Designing a nanobody against a Paenibacillaceae STAS/SEC14 domain-containing protein

Target sequence: MLYFESKHGVVSWDENLQSVLVEWKGFAYGEEFKSILLQGAELLKQMGGSRVLMDTRQGSAIKAEDKTWIGEFFVRRAYESGLRRLAMLEPASMVAKLSVTRTVSGLGSLPYLQENFTDWDEAVEWLSVTPKPALAIS

Starting nanobody: QVQLVESGGGLVQAGGSLRLSCAASGFTSGNTSIAWFRRAPGKEREFVAAINLNSGNTFYTDSVKGRFTISRDHAKNTVSLQMNSLRPEDTAVYYCATKKPRSIRAYWGQGTRVTVSA

Predicted starting complex, target first:
């Protein structure tokens, strides 16, 4: 289910994975970078999900100001939106891979599980280990 | 090749109703959902509603819940958006869109204009 598209990112819901997919293309930064992630968190909340597949294989490095914003704001926002399990497909570019790896390492202790992968099927398999989240009680 | 064609736009008075249709073709077994978006003058496109073509599950943005209904017609291979209790704020070009699984490409129709007069 397509939910949001910008120049450098696409946010969707995969019903088979019961997960938000966040797919990156090229170099997103500033307001676009924030919008892609915030749309992903909002979709997760509205679907009552707990799982994100972050596909950065076609993505680029993370700008320094955006790394700060992830640590100071987005991690908490994502947890509050229901995030418990995040699989990251690492960038193909070595420079982008190093940038993403350093960003993740620099976050310290996370309130959710996060693992990095190079292989789609391994990422999906790991992401599917937890039970499906309960729907909201009406 | 995925093709999406919207129809049913027009001019309607506030409080009125309108039914949009999305004709979809070129889908493979992997295509799973159609979404409606809208773009008001001077604004970005925003998500409105979606339906999963396999499960029939629906999803709505908050501003249209209770007023809009998304449905599919298996016989016609179309997705419809029934818009009730229309407001001037619903004035926009309405697009249907889809995304293939495991692809970062989205497919968009040409759009159909909806104008809600006071």
């Amino acid at each position: 289910m397509l939910y949001f598209e910008s120049k450098h990112g696409v946010v969707s819901w995969d019903e088979n994975l019961q997960s938000v997919l966040v797919e990156w293309k090229g170099f997103a930064y500033g307001e676009e970078f924030k919008s892609i992630l915030l749309q992903g968190a909002e979709l997760l909340k509205q679907m009552g999900g707990s799982r994100v597949l972050m596909d950065t294989r076609q993505g680029s490095a993370i700008k320094a100001e955006d790394k700060t914003w992830i640590g100071e704001f987005f991690v908490r926002r994502a947890y509050e939106s229901g995030l418990r399990r995040l699989a990251m497909l690492e960038p193909a570019s070595m420079v982008a891979k190093l940038s993403v790896t350093r960003t993740v390492s620099g976050l310290g202790s996370l309130p959710y599980l996060q693992e990095n992968f190079t292989d789609w099927d391994e990422a999906v398999e790991w992401l599917s280990v937890t039970p499906k989240p309960a729907l909201a009680i009406s | 090749q995925v093709q999406l064609v919207e129809s049913g736009g027009g001019l309607v008075q506030a409080g009125g109703s309108l039914r949009l249709s999305c004709a979809a073709s070129g889908f493979t077994s992997g295509n799973t959902s159609i979404a409606w978006f809208r773009r008001a003058p001077g604004k970005e496109r925003e998500f409105v509603a979606a339906i999963n073509l396999n499960s029939g599950n629906t999803f709505y943005t908050d501003s249209v819940k209770g007023r809009f209904t998304i449905s599919r017609d298996h016989a016609k291979n179309t997705v419809s958006l029934q818009m009730n209790s229309l407001r001037p704020e619903d004035t926009a070009v309405y697009y249907c869109a889809t995304k293939k699984p495991r692809s970062i490409r989205a497919y968009w129709g040409q759009g159909t204009r909806v104008t809600v007069s006071a």

Residues are numbered sequentially along each chain, without an antibody numbering scheme. All structures and outcomes here are computed, not measured in a laboratory.

The site centres on target strands carrying Met1, Leu2, Tyr3, Glu5, Val10 and Glu23. Binder framework residues Phe37, Phe47 and Trp108 cover the first three of these. CDR2 hydrogen bonds to the target's loop residue Glu15, while CDR3 reaches Glu23, Lys25 and the helical Trp120.

1. Ala50Phe, in CDR2, is predicted to destabilize the complex. Alanine rests against target Met1, whereas phenylalanine meets target Val75 and Pro111 in a different binding orientation. The ring probably cannot fit where the methyl group sits.

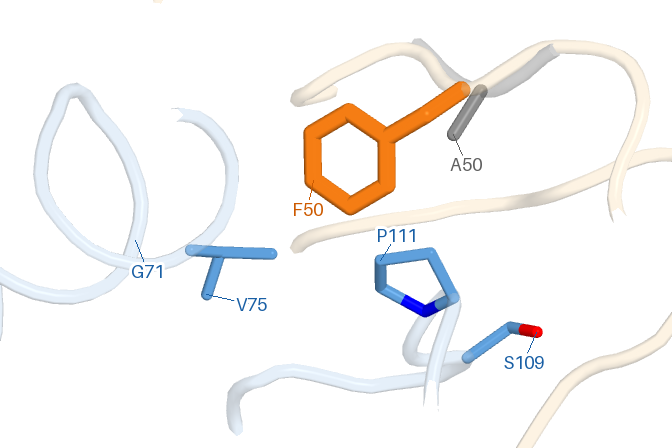
Ala50Phe near target Val75 and Pro111, with the old binder overlaid on the new pose (old side chain gray, new orange, target residues blue). Each close-up shows one of several predicted models, with close polar atoms joined by dashes; the text follows the consensus of the predictions, so the two can differ.

2. Ala97Leu, at the base of CDR3, gives a much poorer predicted binder. Alanine only grazes target Leu2, and with leucine the model finds no reliable docking arrangement. Light contact evidently need not mean room for a larger group.

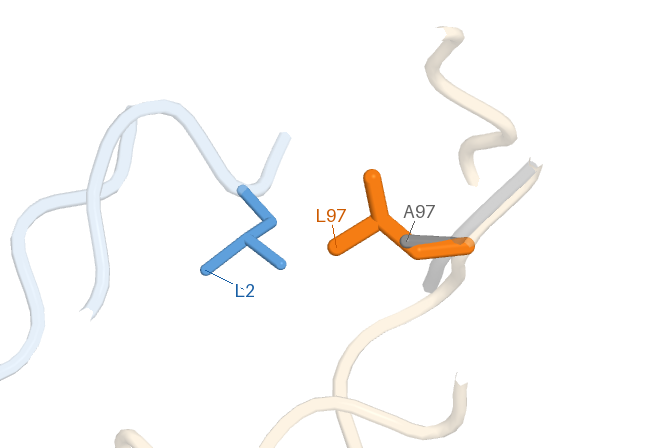
Ala97Leu beside target Leu2, with the variant overlaid on the earlier pose.

3. Lys99Tyr, in CDR3, makes binding far less likely, by the model. Lysine lies against target Val10 and forms a salt bridge with Glu23. Tyrosine removes the charge and adds a bulky ring, either of which could explain why the variant cannot be placed with confidence.

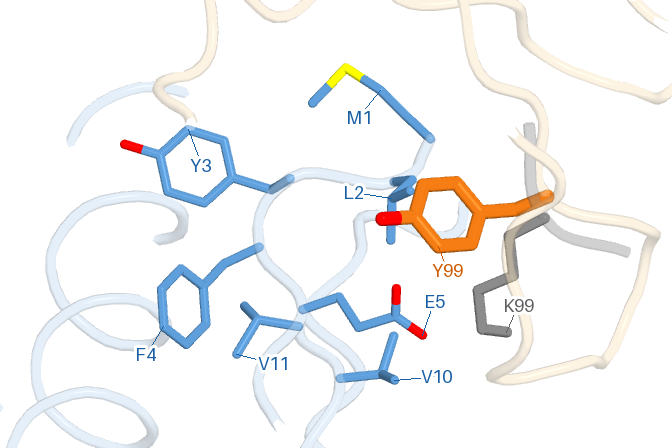
Lys99Tyr overlaid on the earlier pose, with target Met1 through Glu5, Val10 and Val11.

4. Ser33Asn, in CDR1, yields a poorer predicted binder. Both side chains touch target Met1, so the contacts do not explain the difference.

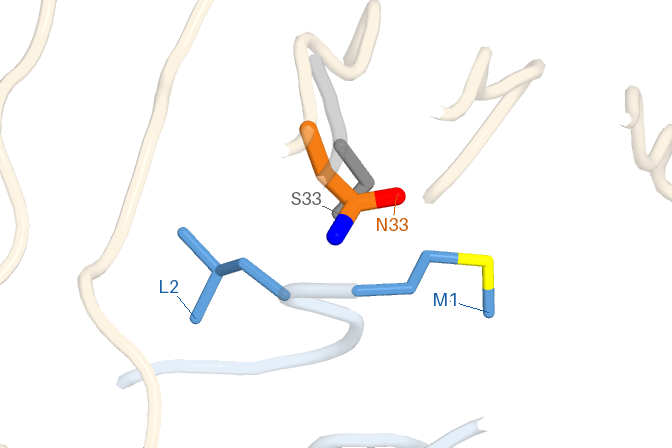
Ser33Asn beside target Met1 and Leu2.

5. Ala97Phe is predicted to destabilize the complex greatly. Alanine's glancing contact with target Leu2 again gives way to an uncertain placement. Since aliphatic and aromatic replacements fare alike, size is the likely problem.

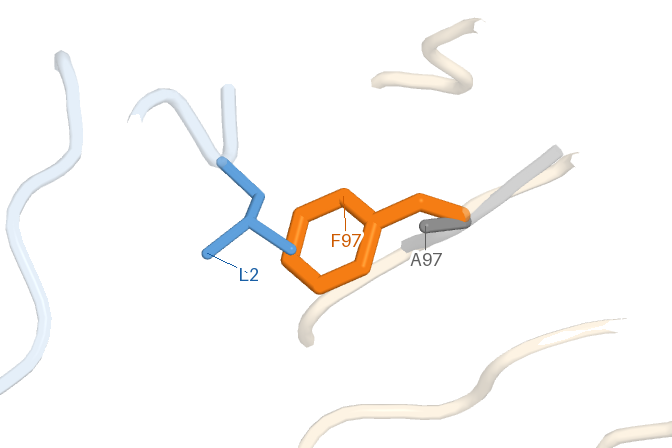
Ala97Phe near target Leu2, overlaid on the earlier pose.

6. Phe59Ser, in CDR2, leaves predicted binding about the same and is not kept. The ring lies against target Met1, Gln46 and Met47, while serine just brushes the two methionines. That packing appears to contribute little overall.

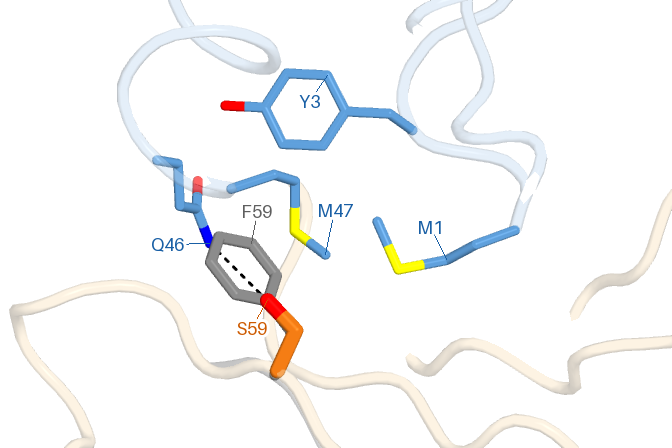
Phe59Ser with target Met1, Tyr3, Gln46 and Met47.

7. With Ser103Tyr, in CDR3, the nanobody is much less likely to bind, by the model. Either residue makes only marginal contact with target Glu23, leaving the cause unclear.

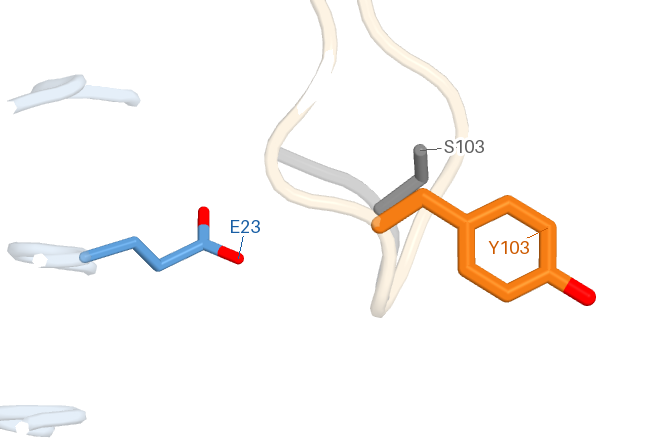
Ser103Tyr beside target Glu23.

8. Ser33Trp, Ser103Asn and Ala106Arg together give a far poorer predicted binder. The small original residues touch target Met1, Glu23 (lightly) and Leu2, respectively, and the variant has no dependable pose. Crowding is plausible, but no single edit can be blamed.

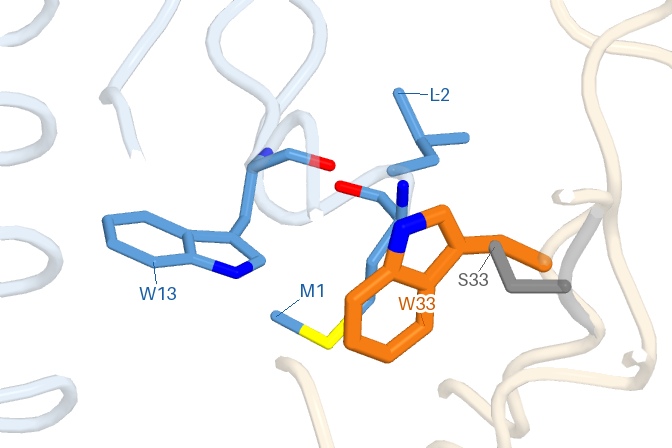
Ser33Trp overlaid on the earlier pose, near target Met1, Leu2 and Trp13.

9. Ile104Tyr, in CDR3, leaves the predicted stability of the complex essentially unchanged. Tyrosine retains isoleucine's packing against target Glu23 and Lys25, reaches Gln58 and hydrogen bonds to Asp55. The binder backbone also gains hydrogen bonds from position 104 to target Lys25 and from Ala106 to target Glu5. These additions bring no clear benefit, so the starting nanobody remains the best design so far.

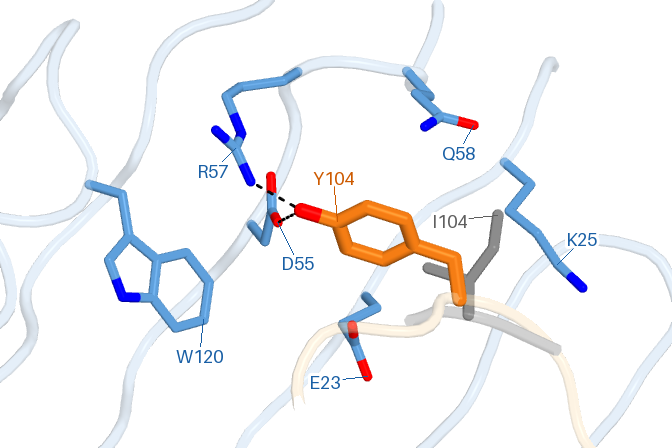
Ile104Tyr among target Glu23, Lys25, Asp55 and Gln58.

10. Arg102Met, in CDR3, is predicted to destabilize the complex severely. Arginine lies against target Trp120, while the methionine variant has no convincing placement. A flat, charged guanidinium group suits an aromatic ring next to the acidic target Asp121, and methionine probably cannot fill that role.

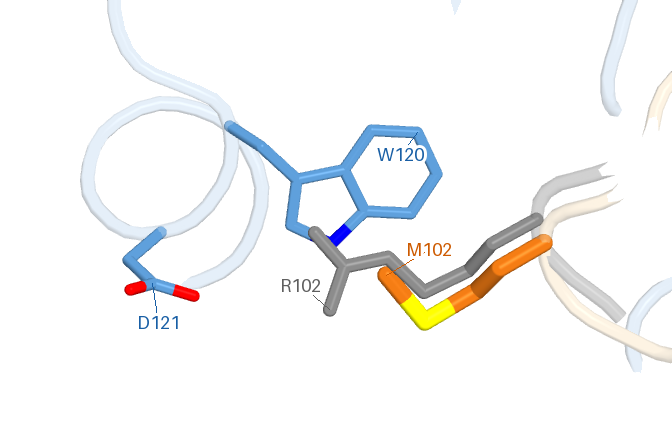
Arg102Met with target Trp120 and Asp121.

11. Ile104Asn gives a better predicted binder and becomes the best design so far. Asparagine keeps the packing against target Glu23 and Lys25 and adds hydrogen bonds to Gln58 and the backbone of Trp24. The binder's backbone bonds to target Lys25 and Glu5 appear too. Tyrosine also produced those two, so the advantage may come from the compact amide and its own polar contacts.

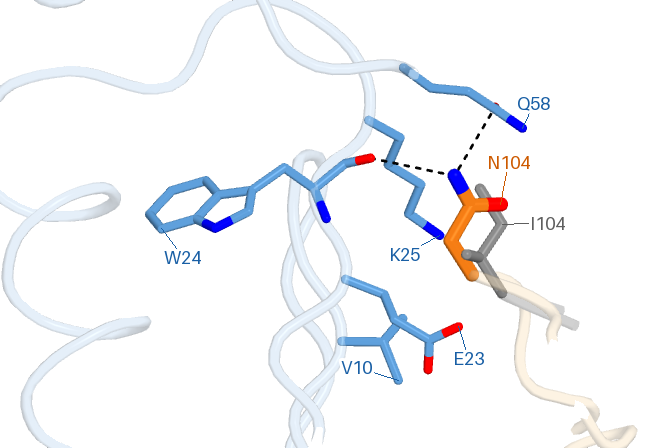
Ile104Asn with target Glu23, Trp24, Lys25 and Gln58.

12. Ala106Val, added in CDR3 alongside Asn104, is predicted to stabilize the complex and is carried forward. Alanine's side chain touches target Leu2, whereas valine spans Leu2, Glu5 and Val10, although the backbone bond to Glu5 is lost. Its branched side chain seems to fill this largely hydrophobic patch better. Elsewhere, binder Arg102 gains a salt bridge with target Asp121, and the Asn104 backbone bonds to target Glu23.

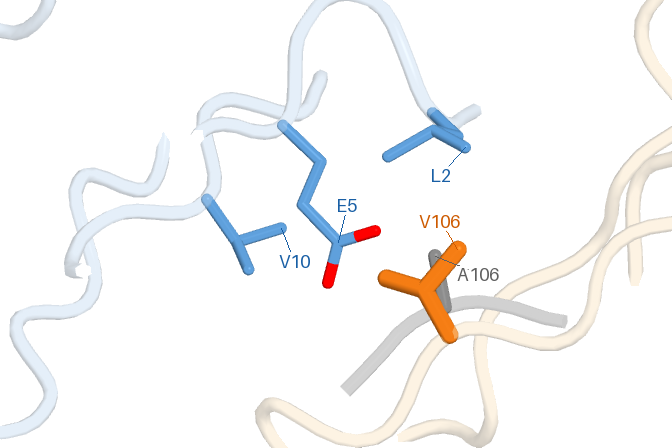
Ala106Val against target Leu2, Glu5 and Val10.

13. Combining Asn57Arg, Lys99Asn and Val106Lys makes binding far less likely, by the model. The edits replace a CDR2 hydrogen bond partner of target Glu15, remove the charge paired with target Glu23, and put a charge where valine meets target Leu2 and Val10. No trustworthy pose emerges, and the three effects cannot be separated.

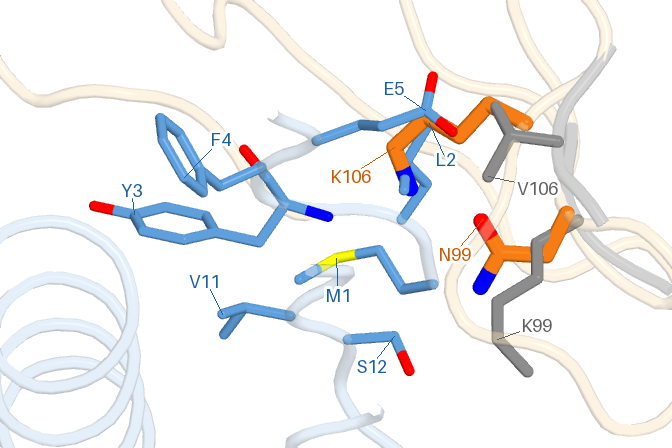
Lys99Asn and Val106Lys overlaid on the earlier pose, with target Met1 through Glu5, Val11 and Ser12.

14. Gly30Ser in CDR1, with Asn104Pro and Arg105Lys in CDR3, produces a better predicted binder, and all three enter the best design so far. Positions 30 and 105 have no persistent target contact before or after. Proline gives up asparagine's hydrogen bonds to target Glu23 and Gln58, but nestles against both and Lys25, bonding to Lys25 through its backbone. Binder Asn31 gains a hydrogen bond to target Asn16, and the Arg102 backbone gains one to target Arg57. Binder Ser33 trades packing against target Met1 for a bond to its backbone. Proline may steady the loop, though this trial isolates none of the edits.

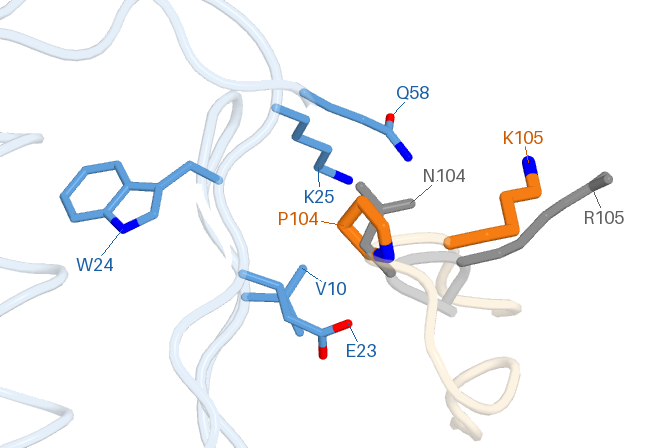
Asn104Pro and Arg105Lys with target Glu23, Trp24, Lys25 and Gln58.

15. Asn31His, in CDR1, is predicted to destabilize the complex substantially. The hydrogen bond to target Asn16 disappears, and histidine finds no lasting partner. Binder Ser33 and Arg102 also lose their bonds to target Met1 and Arg57, and Lys99 loses contact with target Ser12. This suggests that Asn31 helps seat more than its own loop.

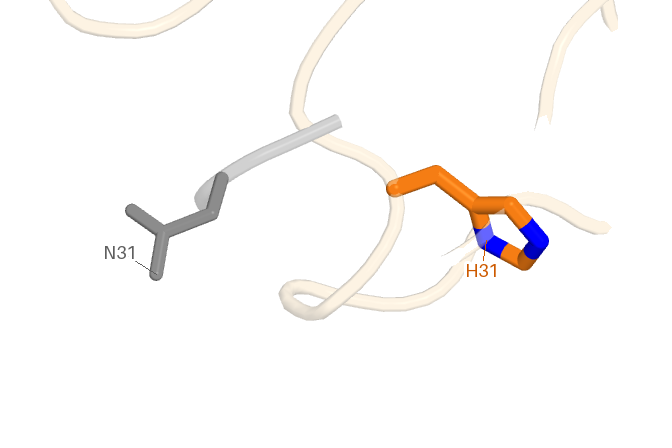
Asn31His, with the old binder overlaid on the new pose and no target residue near enough to draw.

16. Pro104Ser gives a poorer predicted binder, so proline stays. Serine still touches target Glu23 and Lys25 but loses Gln58, and its backbone bonds to Glu23 in place of Lys25. Hydrogen bonds from binder Asn31, Arg102 and Ser103 to target Asn16, Arg57 and Glu23, respectively, also vanish. That fits the idea that proline's ring holds CDR3 in a useful shape.

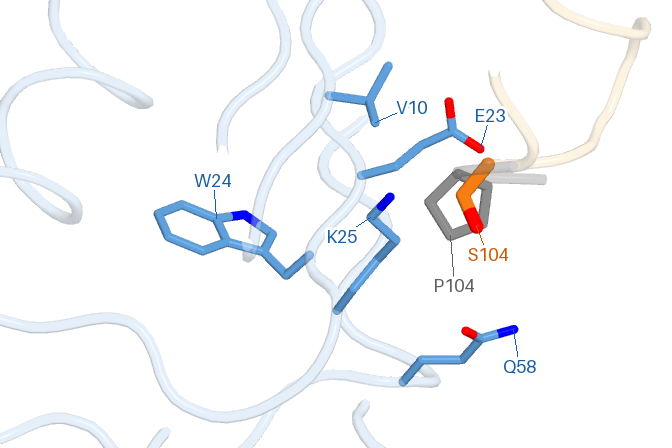
Pro104Ser with target Glu23, Trp24, Lys25 and Gln58.

The best design overall comes from trial 14 and is a far better predicted binder than the start, with a confidently modelled interface. It carries Gly30Ser, Ile104Pro, Arg105Lys and Ala106Val.

Final nanobody: QVQLVESGGGLVQAGGSLRLSCAASGFTSSNTSIAWFRRAPGKEREFVAAINLNSGNTFYTDSVKGRFTISRDHAKNTVSLQMNSLRPEDTAVYYCATKKPRSPKVYWGQGTRVTVSA

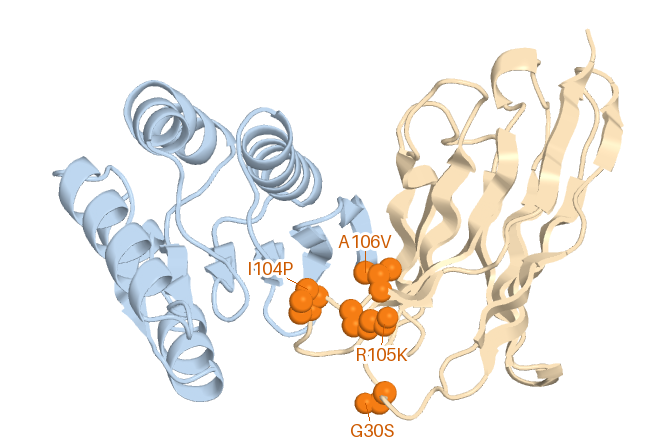
The final complex, with the target pale blue, the binder pale orange and side chains that differ from the start as orange spheres.

Against this target, the predictions favor a CDR3 that combines charge pairing with compact packing. Binder Lys99 pairs with target Glu23, Arg102 meets target Trp120 and Asp121, and Val106 covers target Leu2 and Val10. At binder position 104, asparagine is preferred to isoleucine and proline to serine, while tyrosine's extra reach earns nothing clear.

In CDR1, the predictions favor short polar side chains: Asn31 for target Asn16 and Ser33 for the backbone of target Met1. The framework aromatics Phe37, Phe47 and Trp108 cover target Leu2 and Tyr3, and binder Asn52, Ser55 and Asn57 hydrogen bond to target Glu15, although none of these six is tested alone. Binder Phe59 tolerates serine.

The changes to avoid, by the model, are added bulk at binder positions 33, 50, 97 and 103, histidine at 31, and neutral replacements such as tyrosine at 99 or methionine at 102.